# Side-chain swaps at a minibinder interface with TodT

The binder covers a largely helical surface of the response regulator TodT from Pseudomonadota. Leucine, isoleucine and valine side chains form a hydrophobic patch there, bordered by charged residues and by loops that carry a histidine and a tyrosine.

Target sequence: MSEQALISIVDDDQSFRDSMRRLLKSLGYPVAVFSSAGEFLASPELAATTCLVADVHMPAMTGIDLYKSLTEGGHAIPTILVTAYPDDIVQDLMLSLGVKCYLSKPLEEAHLIRCLRSVFARGTGEPGR

Starting minibinder, 93 residues: NVEEIKKILKKLLKEHIDKEKEEHAKKHGPKYSLRDLIMDLALAIYAVFMEIKAAVKKSNAGDKEELERKLLKILQEVFREVLAEEIEEFKNQ

Backbone model:
């Protein structure tokens, strides 16, 4: 039986969090938002998260730091990184480390949707209602 | 000039790489895989990205976006050089 596809958004930009919450809710996904990596790591949602969308450029703990912390802690959470400064070399590095997608800001809705479908193959990530 | 900026950025990047390697060793002991190196390289380049963005924001430059673009392009060139060096050094261990 498929679990609900809780998507957690980690970004220090409130406008981005609000936009992502609206978009993902309109697609039927349950969504949790966090303003920092530390807030997410300390949250009860950590264990329930089926896909993480994290901004790379955050103060204190970047999205890359967060991904490292999760993998070292044994959390195999499918992770999508978003960045205002895409770079082919860094993209290749992060994809080789198991990051599911590396997307540029401003984020195109179609690119995110394709990535989420890739994460939730066979519809296992259908929005939880 | 560009060459002097490259030397400064290369030194900064290597300092961040060494910091990440030290933090890894403190947390996980002496075992160090190629995956660990690649993760530490990614962390280091983004730390330098953030330093450049902060420095440009604080500057009195007339066109901050263009200055940032130039510095980040130079950093990318430096990173390619450092990446090759780090991989070669890893192979020789």
């Amino acid at each position: 039986m498929s679990e609900q596809a809780l998507i957690s958004i980690v970004d220090d930009d409130q406008s981005f969090r609000d936009s992502m919450r609206r978009l993902l809710k309109s697609l039927g996904y349950p969504v949790a938002v966090f303003s920092s990596a530390g807030e997410f790591l300390a949250s009860p949602e950590l264990a329930a998260t089926t896909c993480l969308v994290a901004d790379v450029h955050m103060p204190a703990m970047t999205g890359i730091d967060l991904y490292k912390s999760l993998t070292e802690g044994g959390h195999a959470i499918p992770t999508i990184l978003v960045t205002a400064y895409p770079d082919d070399i860094v993209q290749d590095l992060m994809l080789s480390l198991g990051v599911k997608c590396y997307l540029s800001k401003p984020l195109e809705e179609a690119h995110l949707i394709r990535c989420l479908r890739s994460v939730f193959a066979r519809g296992t990530g259908e929005p939880g209602r | 000039n560009v060459e002097e900026i490259k030397k400064i950025l290369k030194k900064l990047l290597k300092e961040h790489i060494d910091k990440e390697k030290e933090e890894h060793a403190k947390k996980h002991g002496p075992k160090y895989s190629l995956r660990d190196l690649i993760m530490d390289l990614a962390l280091a380049i983004y730390a330098v990205f953030m330093e450049i963005k902060a420095a440009v924001k604080k500057s009195n430059a007339g066109d901050k976006e263009e200055l940032e673009r130039k510095l980040l392009k130079i950093l990318q060139e430096v990173f390619r050089e450092v990446l090759a060096e780090e991989i070669e050094e890893f192979k020789n261990q």

The binder's second helix lies across the patch, while its first and third helices reach the margins. All structures and outcomes described here are predictions from a structural model, and none has been verified by measurement. Each candidate introduces one or more swaps into the current lead, meaning the best binder design so far, and is compared with it.

## The middle of helix 2

For p.Leu43Tyr, predicted binding moves sharply downward. Binder Leu43 rests against target Ile64, Asp65 and Lys68, whereas the tyrosine candidate cannot be placed reliably on TodT. A rigid aromatic ring may be too bulky for this space.

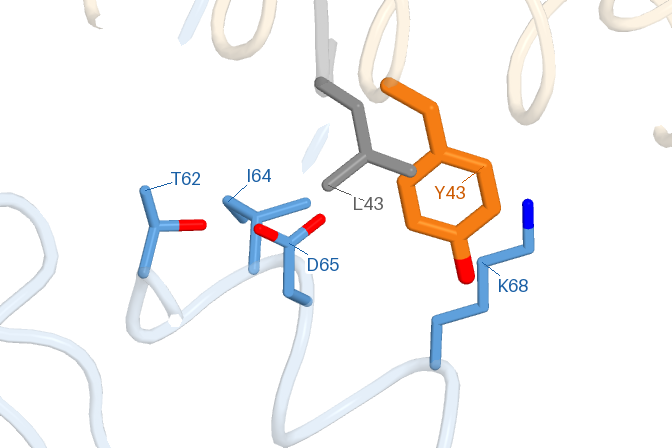
The p.Leu43Tyr swap, with the old side chain in gray, the new one in orange, and target Thr62, Ile64, Asp65 and Lys68 in blue. Only one of the repeated predictions is pictured each time, with dashes for its possible hydrogen bonds; only those that persist from model to model count as bonds in the text.

Modelled binding by p.Leu43Phe trails far behind that of the current lead. Again, no dependable arrangement replaces the leucine's packing. Phenylalanine lacks the tyrosine hydroxyl, so the ring itself is the likelier problem.

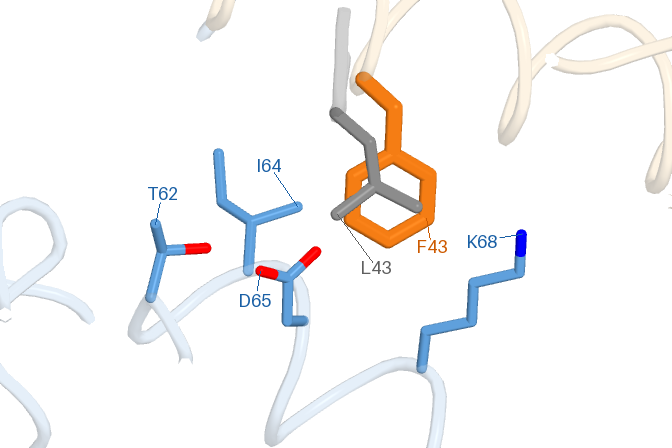
The p.Leu43Phe swap beside target Thr62, Ile64, Asp65 and Lys68.

The p.Leu43Met candidate is predicted to be neither stronger nor weaker than the current lead, and is not adopted. Methionine touches target Ile64, Asp65 and Lys68 just as leucine does. Elsewhere, packing is gained on target Met94, while binder His28 and Lys53 lose theirs. The site appears to accept a nonaromatic hydrophobic chain of about leucine's size.

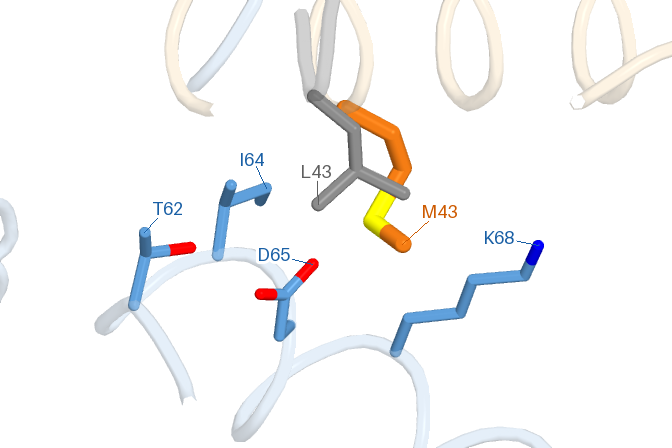
The p.Leu43Met swap beside target Thr62, Ile64, Asp65 and Lys68.

## Helix 2 and the flanking contacts

With p.Arg35Met, computed binding declines. Binder Arg35, early in helix 2, lies against target Leu97 and hydrogen-bonds to its backbone. Methionine touches target Leu97 and Thr71 without that bond, and the salt bridge from binder Lys27 to target Glu72 disappears. This edge of the patch may prefer a side chain with a polar end.

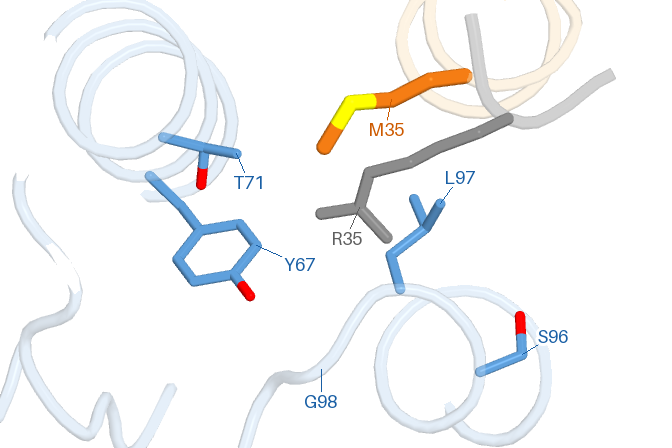
The p.Arg35Met swap near target Tyr67, Thr71, Ser96 and Leu97.

Predicted binding by p.Leu43Phe/p.Glu68Leu falls far short of the current lead's. In the lead, Glu68 on binder helix 3 hydrogen-bonds to target Tyr85, which a leucine side chain cannot do. The candidate yields no trustworthy complex, but phenylalanine at binder position 43 does that alone, so the effect of the second swap is unresolved.

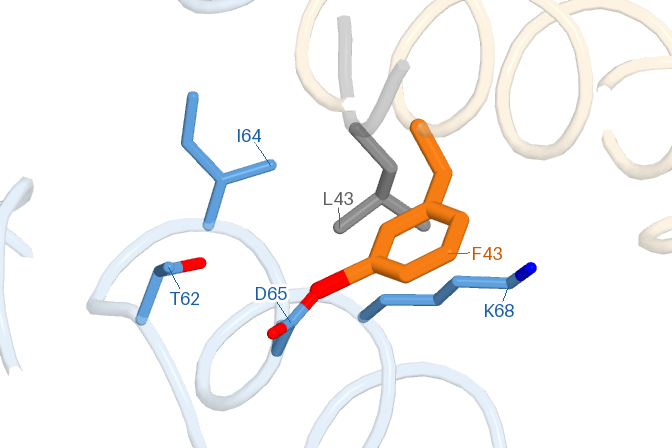
The p.Leu43Phe swap of this pair, with target Thr62, Ile64, Asp65 and Lys68.

Built from the current lead, p.Met39Arg/p.Lys53Gln is expected to be much the weaker binder. Both sites are on helix 2, where binder Met39 sits against target Tyr67, Lys68 and Leu97, and binder Lys53 against target Tyr85. The candidate's placement is too uncertain to show new contacts. A positive charge beside target Lys68 is a plausible liability, although neither swap is isolated.

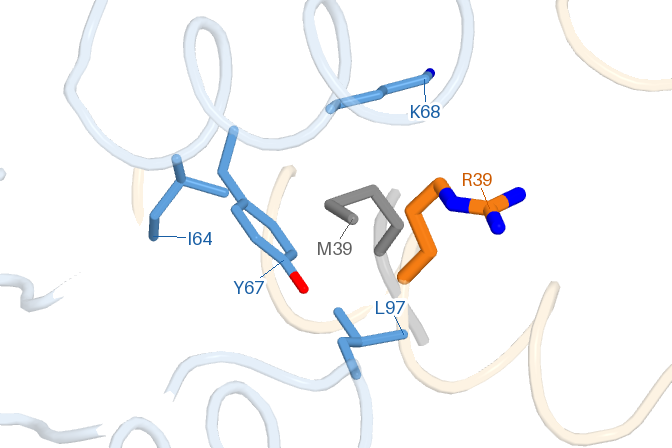
The p.Met39Arg swap among target Ile64, Tyr67, Lys68 and Leu97.

For p.Glu68Asn/p.Leu72Val, predicted binding moves sharply upward, and this candidate becomes the current lead. On helix 3, binder Glu68 and Leu72 both contact target Tyr85 before the swaps. Afterward, binder Asn68 has no consistent partner and binder Val72 only grazes target Asp87. These contacts do not explain the gain, though shorter side chains might let the helix settle more comfortably beside the loop.

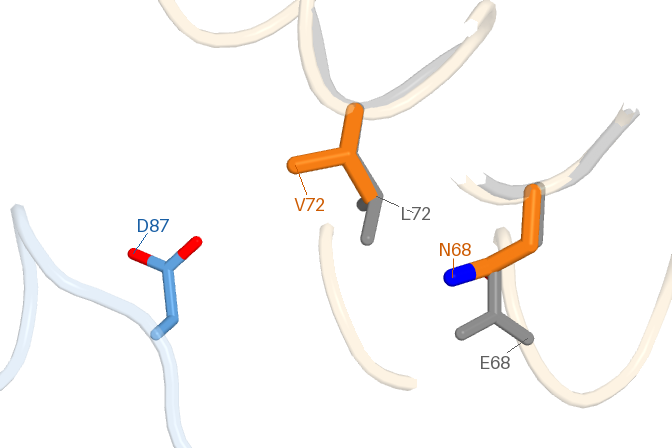
The p.Glu68Asn/p.Leu72Val swaps near target Asp87, with the old binder superimposed on the new pose.

Modelled binding by p.Ile38Pro lags far behind that of the new lead. Proline touches target Leu93 and Leu97 as isoleucine does, but binder Arg35 and His28 lose their hydrogen bonds to the target, and fresh contacts with target His57 and Tyr85 do not compensate. Proline has no backbone amide hydrogen and probably distorts helix 2.

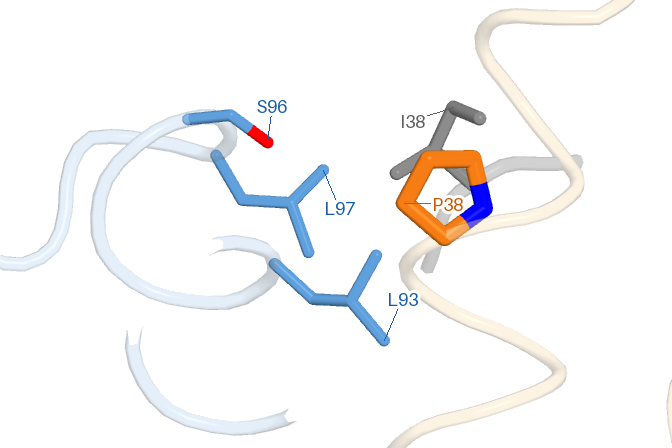
The p.Ile38Pro swap against target Leu93, Ser96 and Leu97.

The p.Met39Trp/p.Leu43His candidate is predicted to be a far weaker binder than the current lead. Tryptophan keeps the methionine's partners and adds target Ile64. Histidine hydrogen-bonds to target Asp65 but gives up the leucine's packing on target Ile64, and binder Asp40 loses its salt bridge to target Lys68. Rings on neighboring helical turns may crowd the interface, though their separate costs are unknown.

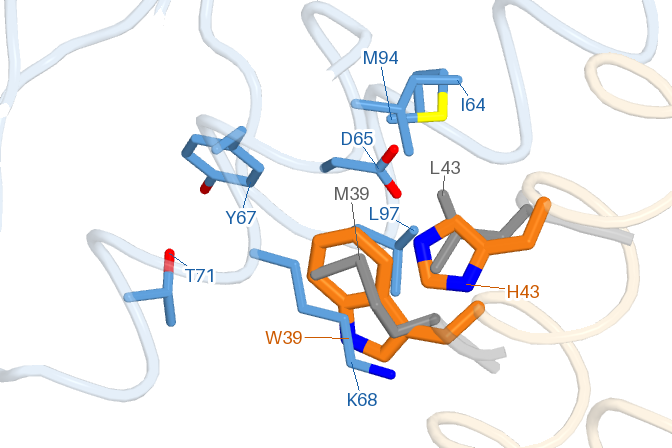
The p.Met39Trp/p.Leu43His swaps with target Ile64, Asp65, Tyr67, Lys68 and Leu97.

With p.Arg35Leu, computed binding drops steeply. The arginine's packing and backbone hydrogen bond at target Leu97 give way to a complex with no well-defined orientation. Together with the methionine result, this suggests that a purely hydrophobic residue suits the position poorly.

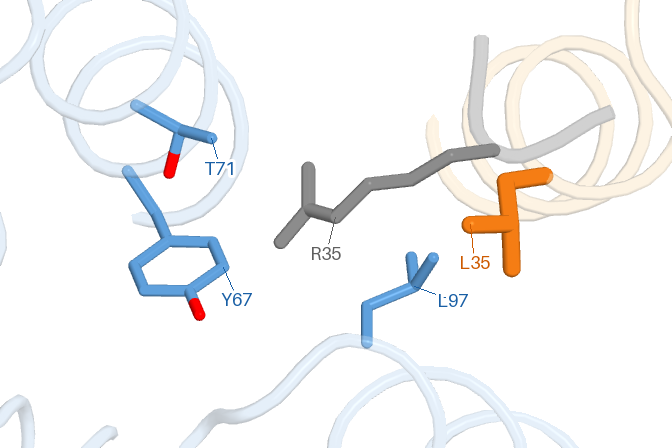
The p.Arg35Leu swap near target Tyr67, Thr71 and Leu97.

Predicted binding by p.Leu43Asn/p.Tyr46Val trails that of the current lead. Asparagine stays against target Ile64 and hydrogen-bonds to target Thr62 and Asp65, but no longer reaches target Lys68. A turn further along helix 2, valine touches target Val56 and His57, without the tyrosine's hydrogen bond to that histidine or its packing on target Thr62 and Ile64. The new polar bonds may not repay the cost of shedding water, but either swap could be responsible.

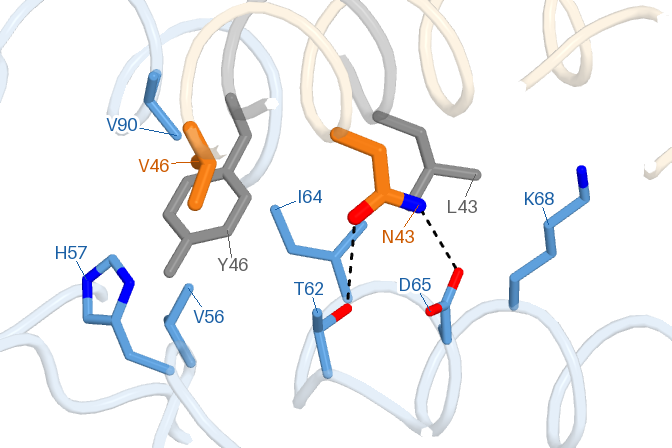
The p.Leu43Asn/p.Tyr46Val swaps with target Val56, His57, Thr62, Ile64 and Asp65.

Derived from the same lead, p.Leu43Ala/p.Ile45Gln is expected to bind much more weakly. Alanine scarcely reaches target Ile64 and Asp65, while binder position 45 exchanges packing on target Ile89 for a hydrogen bond to target Asp87. Together the swaps probably remove too much hydrophobic surface from helix 2.

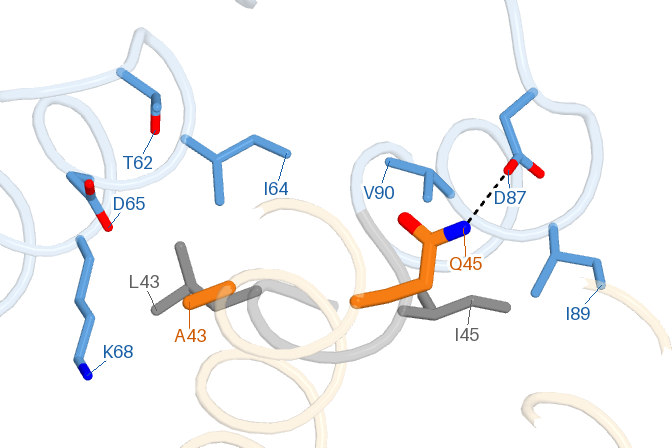
The p.Leu43Ala/p.Ile45Gln swaps with target Ile64, Asp65, Asp87 and Ile89.

For p.Met39Glu, modelled binding moves far downward. Glutamate forms a salt bridge with target Lys68 and still touches target Leu97, but loses the methionine's contact with target Tyr67 and approaches the negatively charged target Glu72. Repulsion and partial burial of a charge likely outweigh the new ion pair.

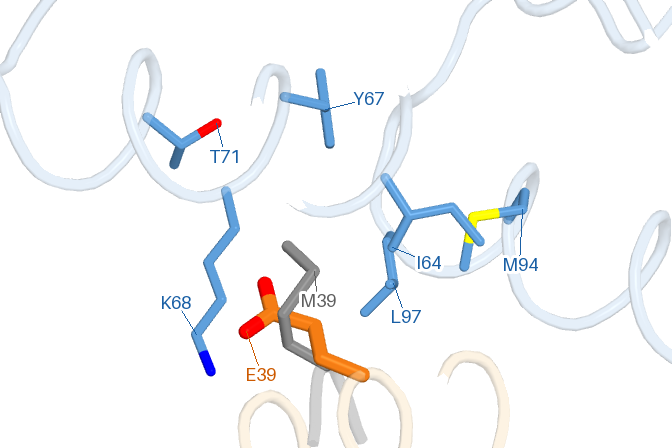
The p.Met39Glu swap among target Ile64, Tyr67, Lys68 and Leu97.

## Helix 3 and the rim of the site

Predicted binding by p.Asn68Glu surpasses that of the current lead, and the swap is carried forward. Where asparagine has no lasting contact, the restored glutamate lies against target Tyr85 and hydrogen-bonds to it, probably helped by its longer reach. Binder Ala42 and Tyr46 also pick up target Met94, although binder Asp40 loses its salt bridge. The lead now differs from the start only by p.Leu72Val, which assigns the earlier gain to the valine.

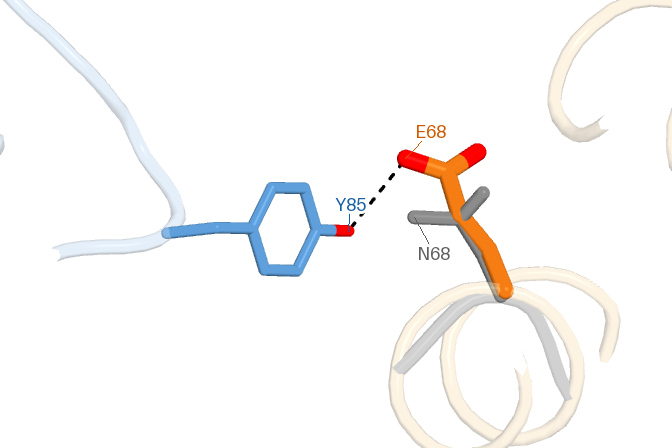
The p.Asn68Glu swap beside target Tyr85, with the old binder superimposed on the new pose.

The p.Lys27Arg/p.Gln76Gly candidate is computed to be far weaker than this lead. On helix 1, binder Lys27 forms a salt bridge with target Glu72, which arginine merely brushes. On helix 3, binder Gln76 hydrogen-bonds to the backbone of target Tyr85 and rests on target Asp87, whereas glycine makes only glancing contact with target Ile89. Polar contacts are thus lost on both flanks at once.

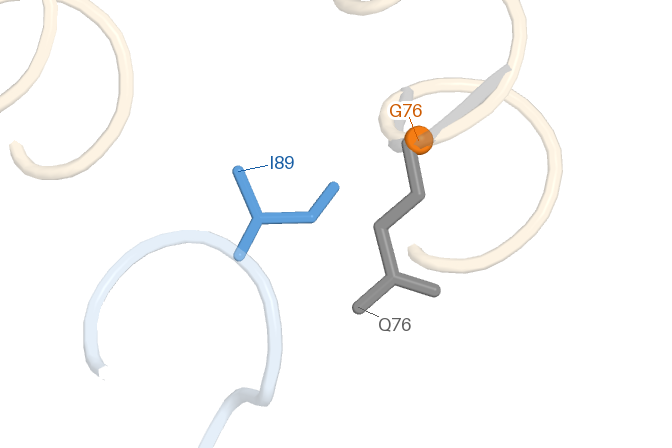
The p.Gln76Gly swap of this pair near target Ile89, with the old binder superimposed on the new pose.

With p.Arg35His/p.Arg69Pro, predicted binding shows no clear movement, and the lead is retained. Histidine keeps the packing on target Leu97 without the backbone hydrogen bond, and proline drops the contact of binder Arg69 with target Tyr85. The binder shifts, regaining the salt bridge from its Asp40 to target Lys68. A polar histidine may be an acceptable substitute, but the shift and the second swap leave this uncertain.

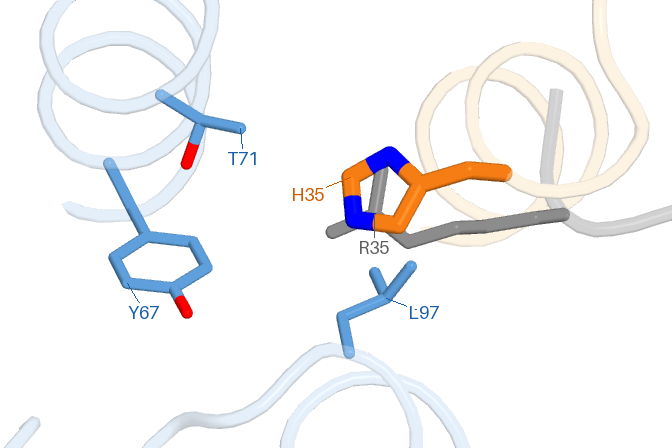
The p.Arg35His swap near target Tyr67, Thr71 and Leu97.

Modelled binding by p.Gln76Gly alone falls far below that of the current lead. The glutamine's contacts with target Tyr85 and Asp87 again give way to a faint touch on target Ile89. This swap is therefore enough for a large loss even with binder Lys27 in place, presumably because glycine both removes the side chain and loosens the helix.

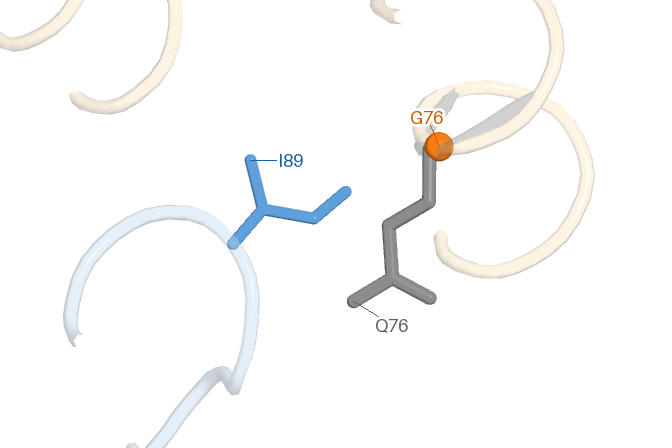
The single p.Gln76Gly swap near target Ile89, with the old binder superimposed on the new pose.

## The central face and adjoining loops

Built from the current lead, p.Tyr46Ala is predicted to be the stronger binder and takes its place. Binder Tyr46 contacts target Val56, His57, Thr62, Ile64, Val90 and Met94 and hydrogen-bonds to target Tyr102, while alanine touches only target Thr62. Elsewhere, binder Ala42 gains target Ile64, and binder Glu20 pairs with target Lys68 despite nearing target Asp65. The local contacts do not account for the improvement, but removing the ring may let helix 2 seat with less strain.

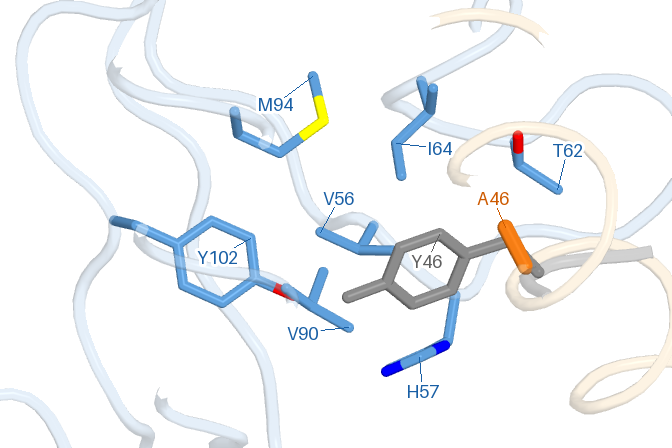
The p.Tyr46Ala swap with target Val56, His57, Thr62, Ile64, Val90, Met94 and Tyr102.

For p.Met39Leu/p.Gln76Arg, computed binding turns sharply downward. Leucine keeps target Lys68 and Leu97 but misses target Tyr67. Arginine retains the glutamine's packing on target Asp87, adding a salt bridge to it and a hydrogen bond to the backbone of target Pro86, while binder Glu20 loses its ion pair. Branched leucine may fit less well than methionine, although the arginine cannot be excluded as a cause.

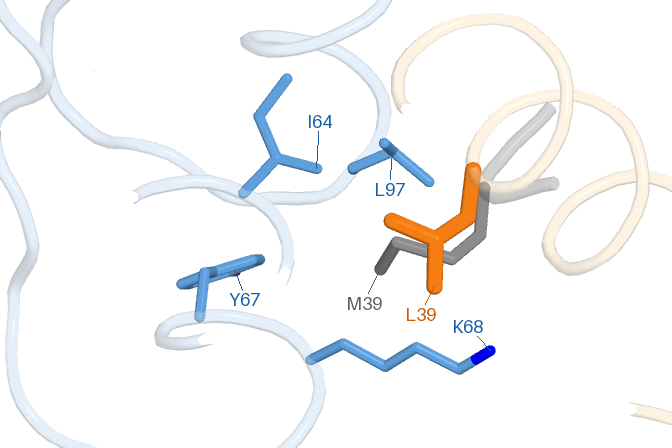
The p.Met39Leu swap among target Ile64, Tyr67, Lys68 and Leu97.

## The interface as a whole

The best design overall carries p.Tyr46Ala/p.Leu72Val relative to the start. It is predicted to bind far better than the starting design, and its interface is modelled with confidence.

Final sequence: NVEEIKKILKKLLKEHIDKEKEEHAKKHGPKYSLRDLIMDLALAIAAVFMEIKAAVKKSNAGDKEELERKLVKILQEVFREVLAEEIEEFKNQ

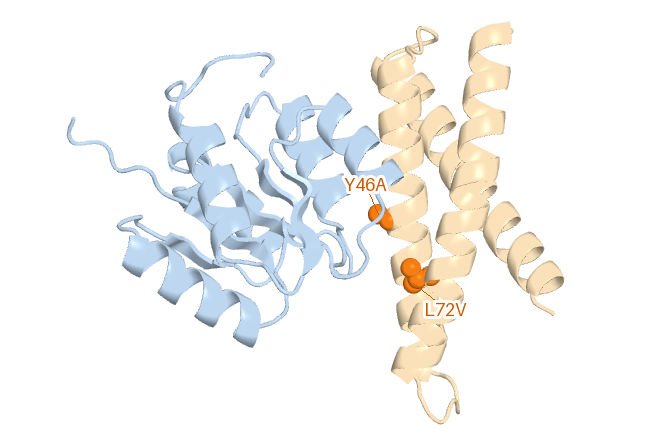
The whole final complex, with the target in pale blue, the binder in pale orange and the side chains that differ from the start as orange spheres.

The predictions favor an unbroken helix 2 that presents medium-sized hydrophobic side chains to TodT. Binder Ile38 covers target Leu93 and Leu97, binder Met39 reaches target Tyr67, and leucine or methionine at binder position 43 covers target Ile64. Binder Ile45, Phe49, Met50 and Phe79 extend this surface, though none is varied alone. Smaller residues are preferred at binder positions 46 and 72, with alanine ahead of tyrosine and valine ahead of leucine.

Around the rim, the predictions favor polar side chains: binder Arg35, or possibly histidine, beside target Leu97, binder Glu68 at target Tyr85, and binder Gln76 at target Asp87. Binder Glu20, Lys27 and Arg80 add salt bridges to target Lys68, Glu72 and Asp87, respectively, but their individual worth is untested.

The predictions disfavor aromatic rings at binder position 43, glutamate at 39, proline at 38, methionine or leucine at 35, and glycine at 76. Several candidates add hydrogen bonds or salt bridges and still fare worse, which suggests that a comfortable hydrophobic fit matters more on this surface than extra polar contacts.